# A minibinder against the sigma factor SigW

This site on SigW, an ECF RNA polymerase sigma factor from Bacteroidota, mixes oily and charged chemistry. Leucines and phenylalanines lie among arginines, lysines and glutamates, so a binder has to cover nonpolar surface without leaving buried charges unpaired. The starting design is a helical minibinder of 88 residues.

Target sequence: MIYQEDRPTALSVKENFDSIYINNFSRLFLFAKEYVLFDEEAENIVQDIFLMLWEKREALRVDVSLTAYLFTLVKNKCIDFLRHQMVEQMYSENVKHEYNEELNVKLFALESFDHNFSSEEDIETLLRNAIDKLPERCRLIFIKSRIEGKKYKEIAEELNLSVNTVEGQISIALKKLREELKDYLPLLLFLFIC

Starting binder: MSEEELKRRKQRILLELLKEYVQEILEKLPDMSPKEAKRILKIFIRMLEVAIKILKSSGDSEDSEEIIEELEELIDELEAYLEAVKSQ

Co-folded model of the target and the binder:
Amino acid sequence: MIYQEDRPTALSVKENFDSIYINNFSRLFLFAKEYVLFDEEAENIVQDIFLMLWEKREALRVDVSLTAYLFTLVKNKCIDFLRHQMVEQMYSENVKHEYNEELNVKLFALESFDHNFSSEEDIETLLRNAIDKLPERCRLIFIKSRIEGKKYKEIAEELNLSVNTVEGQISIALKKLREELKDYLPLLLFLFIC
Amino acid sequence: MSEEELKRRKQRILLELLKEYVQEILEKLPDMSPKEAKRILKIFIRMLEVAIKILKSSGDSEDSEEIIEELEELIDELEAYLEAVKSQ
Repeated sequence: MIYQEDRPTALSVKENFDSIYINNFSRLFLFAKEYVLFDEEAENIVQDIFLMLWEKREALRVDVSLTAYLFTLVKNKCIDFLRHQMVEQMYSENVKHEYNEELNVKLFALESFDHNFSSEEDIETLLRNAIDKLPERCRLIFIKSRIEGKKYKEIAEELNLSVNTVEGQISIALKKLREELKDYLPLLLFLFIC
Repeated sequence: MSEEELKRRKQRILLELLKEYVQEILEKLPDMSPKEAKRILKIFIRMLEVAIKILKSSGDSEDSEEIIEELEELIDELEAYLEAVKSQ
């Protein structure tokens, strides 16, 4: 208890607002920009989210999943914008088929992000937790290969296995990790790669 | 290990999982109508294009360039499938 109080894992939004804004605005804007049609609208979406954060700053605490929470908020605002645009096209006398198809593809892509993160979820542990759920042999081989950087032949020699067995266990590990993380994978791509 | 090295290895794991996910989708394409296949392919291509744009704009490292190249190769594969579906 005292140890955790001396090393808090959550940040006060009120005390860290400027840093949160500076560190996240550009990435969120670039994401929104690719789904909404106009830079002004993308900027408005991201600014509205930071306004909401400012308004909730006294009560809201952010842990290591801040970027995932903000990304989820931006994603949902982009969905709302695209749905509104689709409704406006339904009432337009000059319906543009190619524009409506583009809206549908963008909307479906955003809706395929199945998980909505809250400010209390720890996204940084998702990959670690998924690895921990692997069967013991599978996990050991995966860690030696992907975390420790050992070659398959080296692992095979250490564990008295064939190289084909090591390769097979890695394939199983990747499949199990994909199944465990499938609902988060597009989001994890943006958070950890981008 | 350092936080930067751990981040890089997590990035490689996630890229690997993404490639597996794309391969699973490609295996399911023959079971779909051409309209559905085109839609799904366009969605994944769009996601990868967005990721590349963000990577290019957020500052460059040698690691980012390698990731961008791999994402571009994945886009090329998806576009080849999309072109094949359009010719049906």

Binder helix 1 runs past target R146, L174 and R178, while helix 2 meets target E34, Y35 and F108. Both reach the target's hydrophobic C-terminal stretch, L185 to C194. Structures and outcomes alike are computed: a prediction, not an assay, decides how each variant fares.

## The target's C-terminal stretch and its surroundings

The binder with L15F+E16D is a weaker predicted hit than the starting design. On helix 1, L15 only grazes target I193, whereas F15 rests against F192. The shorter D16 keeps the salt bridge to target R146 and the contact with L174. These contacts do not explain the decline, and the start remains the working design.

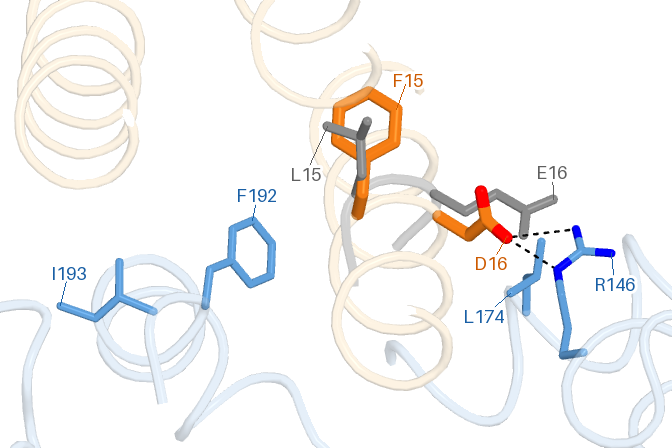
L15F+E16D beside target R146, L174, F192 and I193, with old side chains gray, new ones orange and target residues blue. Here and below, any dashes link polar atoms that lie close in one sampled model; some don't hold up in repeat predictions, and the text doesn't count them.

With V50W+K53H on helix 2, predicted affinity falls sharply. V50 lies against target E34 and Y35, while the much larger W50 meets F31 and F190 instead. H53 loses the lysine's salt bridge to target E34. Giving up the hold on that glutamate may be the cost, though neither mutation is tested alone. Both are dropped.

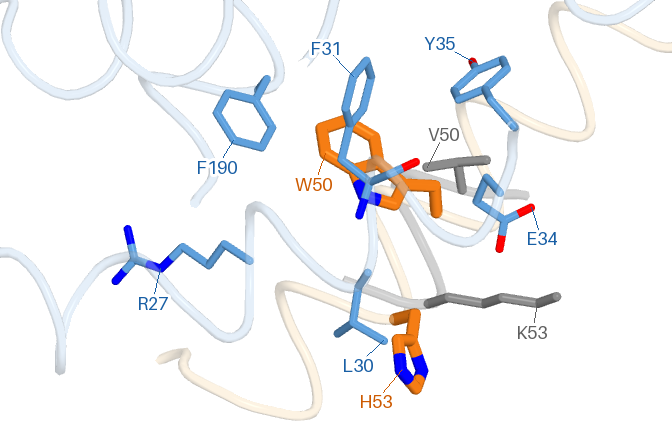
V50W+K53H near target F31, E34, Y35 and F190.

Modelled binding after M1Q+I67A deteriorates greatly, and the pair is discarded. The binder's first residue loses a faint touch on target I147. On helix 3, A67 meets target F192 where I67 brushed I193, and elsewhere binder V50 leaves target Y35. Such modest changes hardly account for the loss; alanine may weaken the binder's own core.

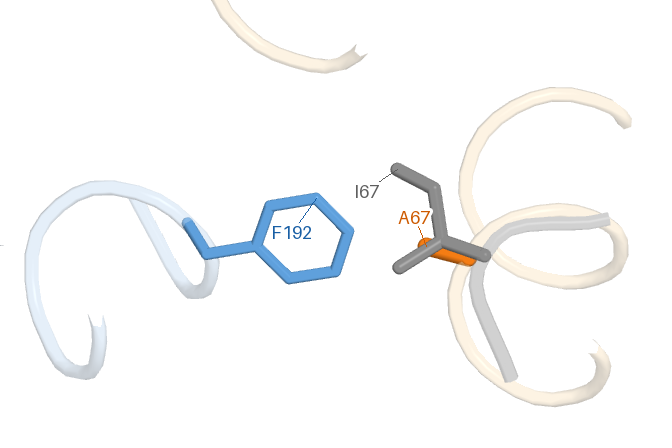
I67A near target F192, with the old binder laid onto the new pose.

The K10M+E16D variant is a stronger predicted hit than the working design. On helix 1, K10 pairs with target E124 and touches L127, whereas M10 lies on target F192. D16 keeps its salt bridge, and binder L14 gains target L189 and I193. A flexible nonpolar chain plausibly suits the phenylalanine, and since E16D also appears in a losing variant, K10M is the likelier contributor. Both mutations enter the working design.

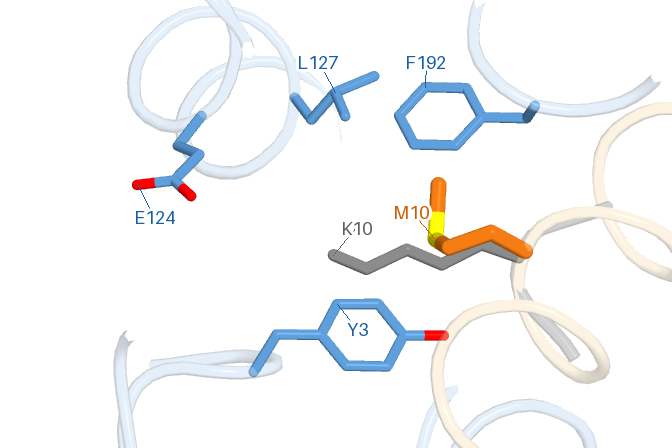
K10M with target E124, L127 and F192.

## The backbone of target F192 and the patch around F31

When Q11H+L17M modifies helix 1, predicted affinity falls steeply. In the working design, Q11 hydrogen-bonds to the backbone of target F192, and L17 sits against target L174, L177 and R178. The variant cannot be placed reliably on the target, so there are no new contacts to interpret. It is set aside.

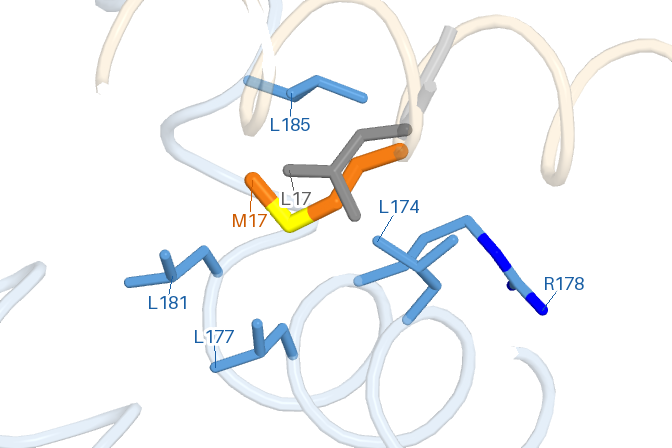
L17M among target L174, L177, R178 and L181.

Computed binding after Q11L+I54W is far poorer. The L11 side chain cannot hydrogen-bond to target F192. On helix 2, I54 fits among target R27, L30, F31 and C194; W54 keeps F31 but otherwise reaches F71, F190 and I193. Binder L14, L15 and L18 also lose contacts. The missing bond, the added bulk or both could be responsible, and neither mutation is kept.

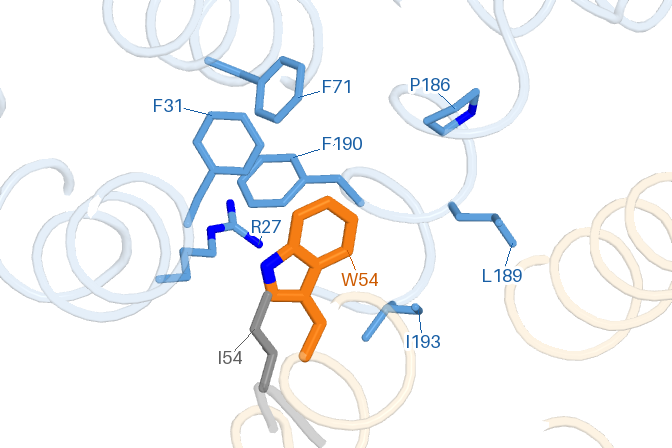
I54W with target R27, F31, F71, F190 and I193.

The binder with F44Y+I54S is a much weaker predicted hit and is also dropped. Both helix 2 positions disengage: Y44 loses the phenylalanine's contact with target L185, and the small, polar S54 leaves the patch around target F31. Together with the tryptophan variant, this suggests that position 54 prefers a medium-sized hydrophobe, although each test includes a second mutation.

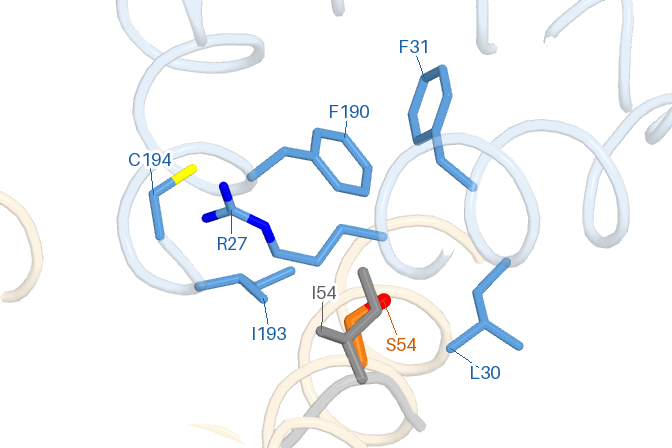
I54S near target R27, L30, F31 and C194.

## Target R178 and the helix bearing F108

With L17W+Y21E on helix 1, expected affinity holds steady. W17 keeps target R178 and trades L174 and L177 for L181, L185 and L188. E21 gives up the tyrosine's contacts with target K182 and L185 but forms a salt bridge to R178. Gains and losses may cancel, and the working design is unchanged.

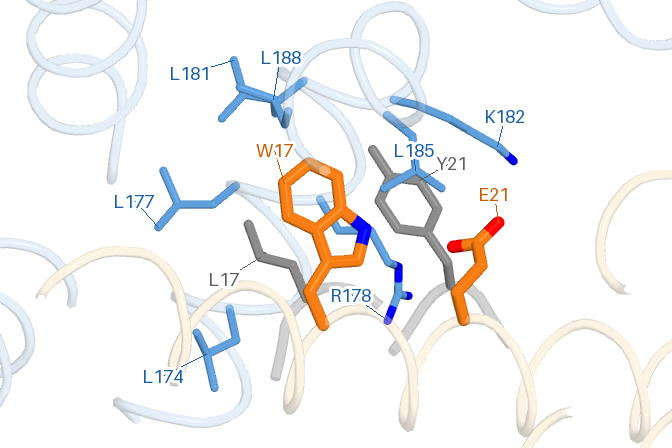
L17W+Y21E along target L174, R178, L181, L185 and L188.

Predicted binding after R46Y+A51K on helix 2 deteriorates. Y46 preserves the hydrogen bond to the backbone of target E34 and adds packing on E34 and Y35. Where A51 skims target C194, K51 bonds to the backbone of F192. The binder shifts, and its M10 and Q11 both lose their hold on that residue. The new contacts seem to displace more useful ones, so the pair is left behind.

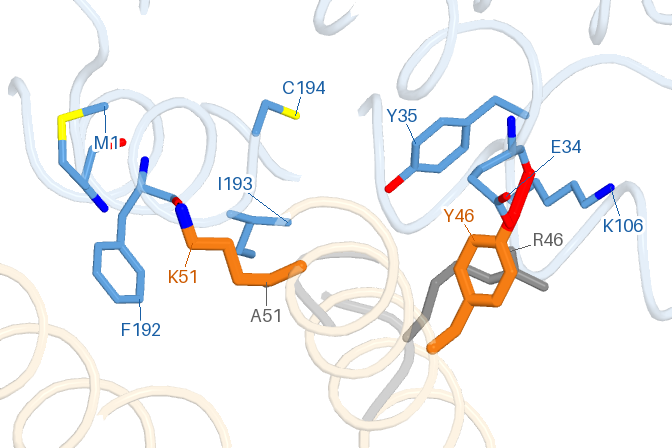
R46Y+A51K with target E34, Y35, K106, F192 and I193.

The Y21E+I43V variant is a stronger predicted hit and becomes the working design. E21 pairs with target R178 while still touching L185. Binder E24 loses its own bridge to that arginine, but also its closeness to the like-charged target E179. On helix 2, the smaller V43 retains target F108, A109 and F113 and releases S112. Better charge placement is a plausible reason, but Y21E brings no net gain alongside L17W, so it cannot take sole credit.

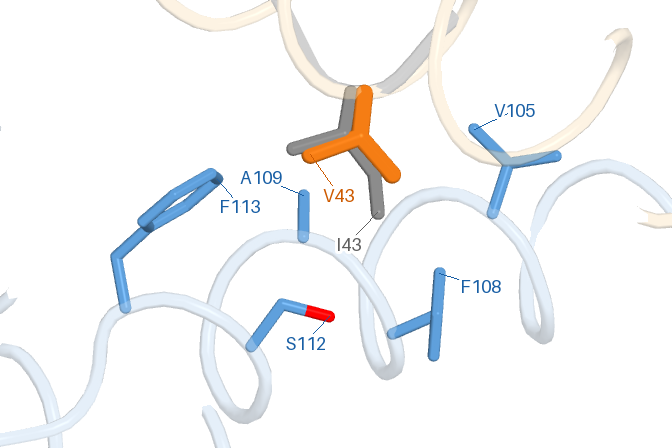
I43V against target F108, A109, S112 and F113.

When R39L+S57A alters helix 2, modelled affinity stays about level. L39 keeps the arginine's contact with target F108 and adds V105, while A57, like the serine, only skims target L30. The extra nonpolar contact apparently adds little, and neither mutation is adopted.

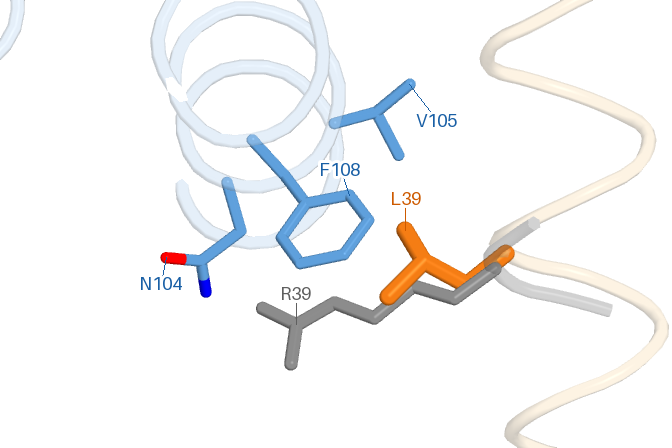
R39L beside target N104, V105 and F108.

## The face around target R146 and L174

Computed binding after I13W+D16Y on helix 1 worsens. W13 keeps target F142 and R146 and reaches L181, but the neutral Y16 cannot form the salt bridge to target R146. Binder R9 and A51 also lose packing on target I147 and L189, respectively. Added aromatic surface may not repay the lost charge pair, and the variant is rejected.

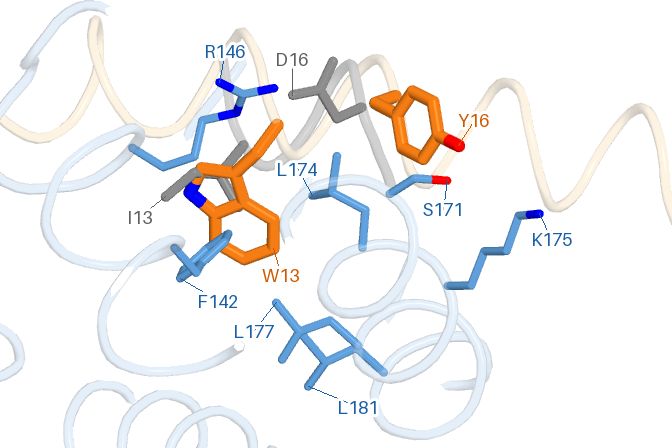
I13W+D16Y near target F142, R146, L174 and L181.

The binder with L17V+R39L is predicted to be a comparable hit, and the working design stands. V17 reaches target L177 and R178 just as leucine does, and L39 again adds target V105. Elsewhere, binder M10 and A51 slip off target F192 and L189. With tryptophan and valine both appearing in neutral variants, position 17 seems tolerant of size.

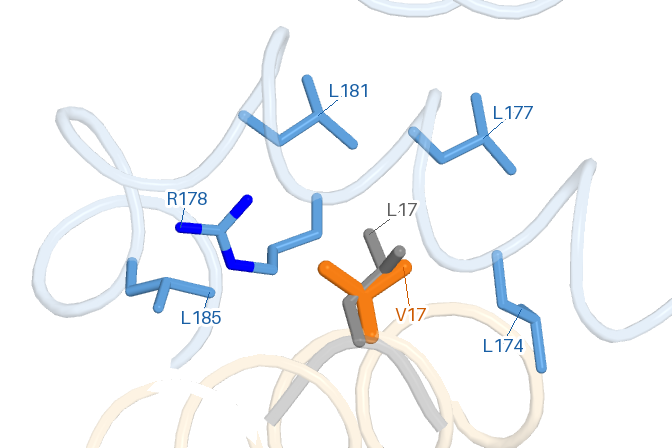
L17V with target L174, L177, R178 and L181.

## Target L188 to I193 and the flanking surfaces

With R12Y+M47A, predicted affinity falls, and neither mutation is kept. On helix 1, Y12 loses only a marginal contact with target R146. On helix 2, M47 lies across target P186 and L189, whereas A47 scarcely reaches Y35 and L189. Removing the long side chain looks the likelier cost.

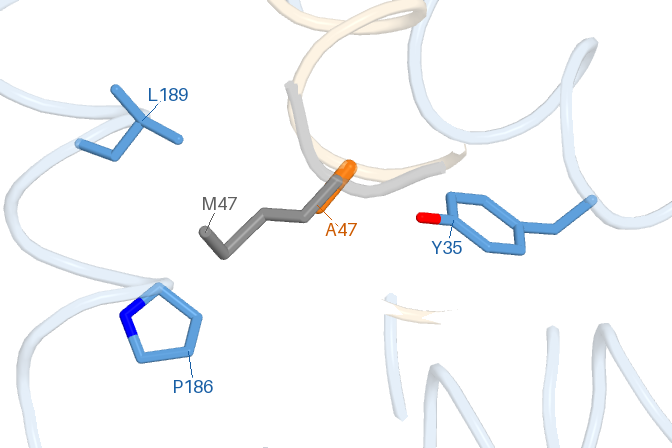
M47A near target Y35, P186 and L189.

Modelled binding after K7R+L14V on helix 1 improves, and both mutations join the working design. K7 grazes target F192, while R7 has no lasting contact. V14 retains target L188 and F192 and adds I193. The compact, branched valine may seat better on this hydrophobic stretch, though its effect is not separated from that of K7R.

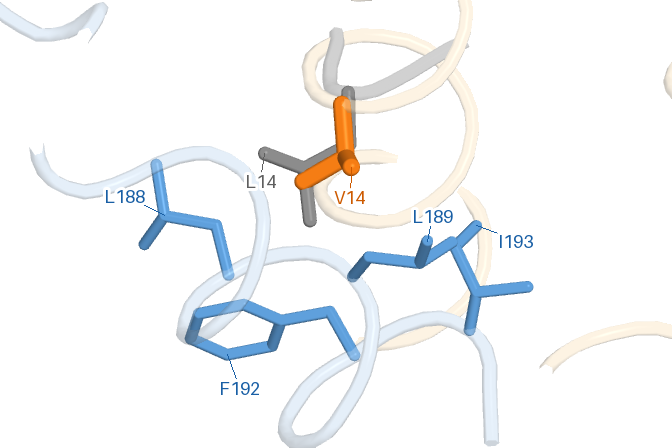
L14V against target L188, L189, F192 and I193.

The M47Q+D76E variant is a comparable predicted hit and is not carried forward. Q47 exchanges methionine's packing on target F113, P186 and L189 for a hydrogen bond to the backbone of A109. Binder position 76, on helix 3, stays clear of the target. Glutamine may compensate for the lost packing in a way that alanine cannot.

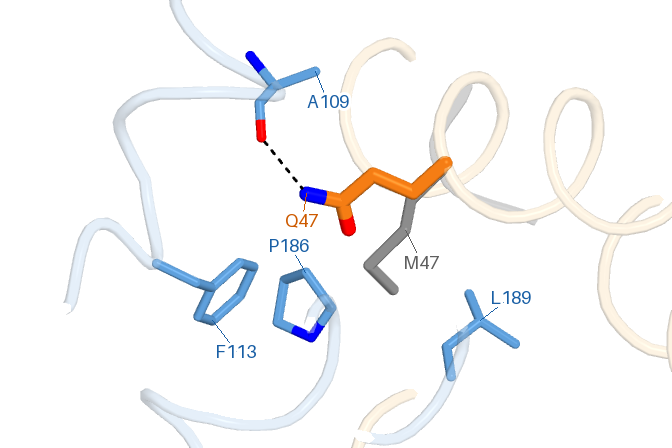
M47Q with target A109, F113, P186 and L189.

When helix 2 carries R39L+L48Y, expected affinity holds steady. L39 once more adds target V105, and Y48 settles on target L189, which L48 only brushes. More contact at these positions seems to bring no clear benefit, so the working design is unchanged.

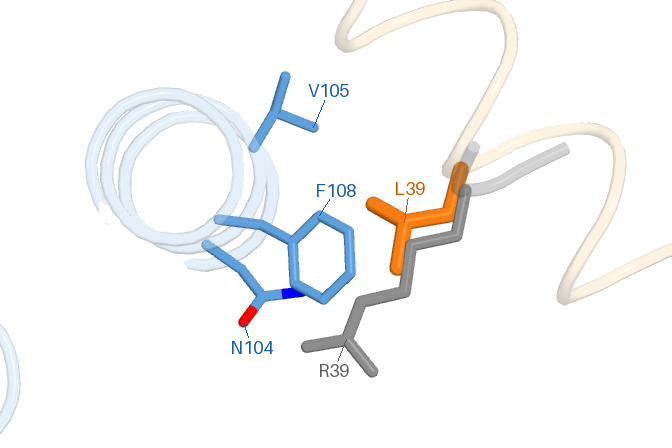
R39L next to target N104, V105 and F108.

Predicted binding after D16Y+E20Y on helix 1 deteriorates. The tyrosines lie against target R146, K175 and R178, but the salt bridges from D16 to target R146 and from E20 to target K175 vanish. Binder R9 also loses its bond to the backbone of target E148, and binder K28 comes near the like-charged target R178. This basic surface appears to prefer acids to rings, and the pair is dropped.

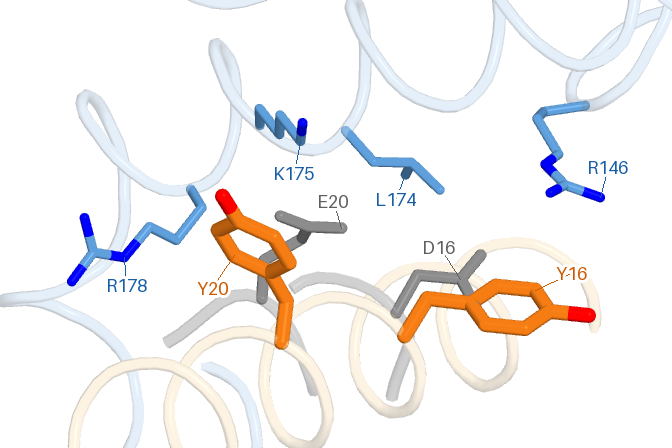
D16Y+E20Y facing target R146, L174, K175 and R178.

## The whole interface

The best design overall carries K7R+K10M+L14V+E16D+Y21E+I43V. It is predicted to bind far better than the start, with a confidently modelled interface.

Final binder: MSEEELRRRMQRIVLDLLKEEVQEILEKLPDMSPKEAKRILKVFIRMLEVAIKILKSSGDSEDSEEIIEELEELIDELEAYLEAVKSQ

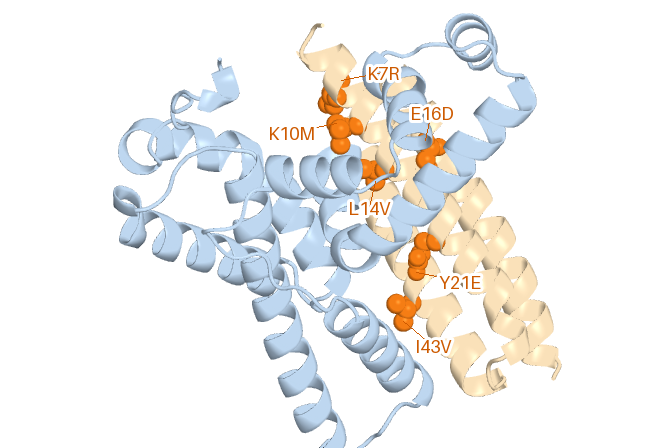
The final complex, with the target pale blue, the binder pale orange and side chains that differ from the start as orange spheres.

The predictions favor moderately sized nonpolar side chains along the target's C-terminal stretch: binder M10 and V14 on target F192, and binder I54 among target L30, F31 and C194. They also favor keeping binder Q11 bonded to the target backbone. Binder V43 suits target F108 and A109, while binder V50 and K53 hold target E34. Position 47 seems to need reach, which methionine or glutamine supplies. Toward the basic face, the preference is for acids at binder positions 16, 20 and 21, paired with target R146, K175 and R178.

Because the mutations come in pairs, these single-position preferences remain inferences. On that footing, the predictions argue against tyrosine in place of the acids at binder positions 16 and 20, tryptophan at 50 or 54, very small side chains at 47 or 54, and changes that break the hydrogen bond from binder Q11 to target F192.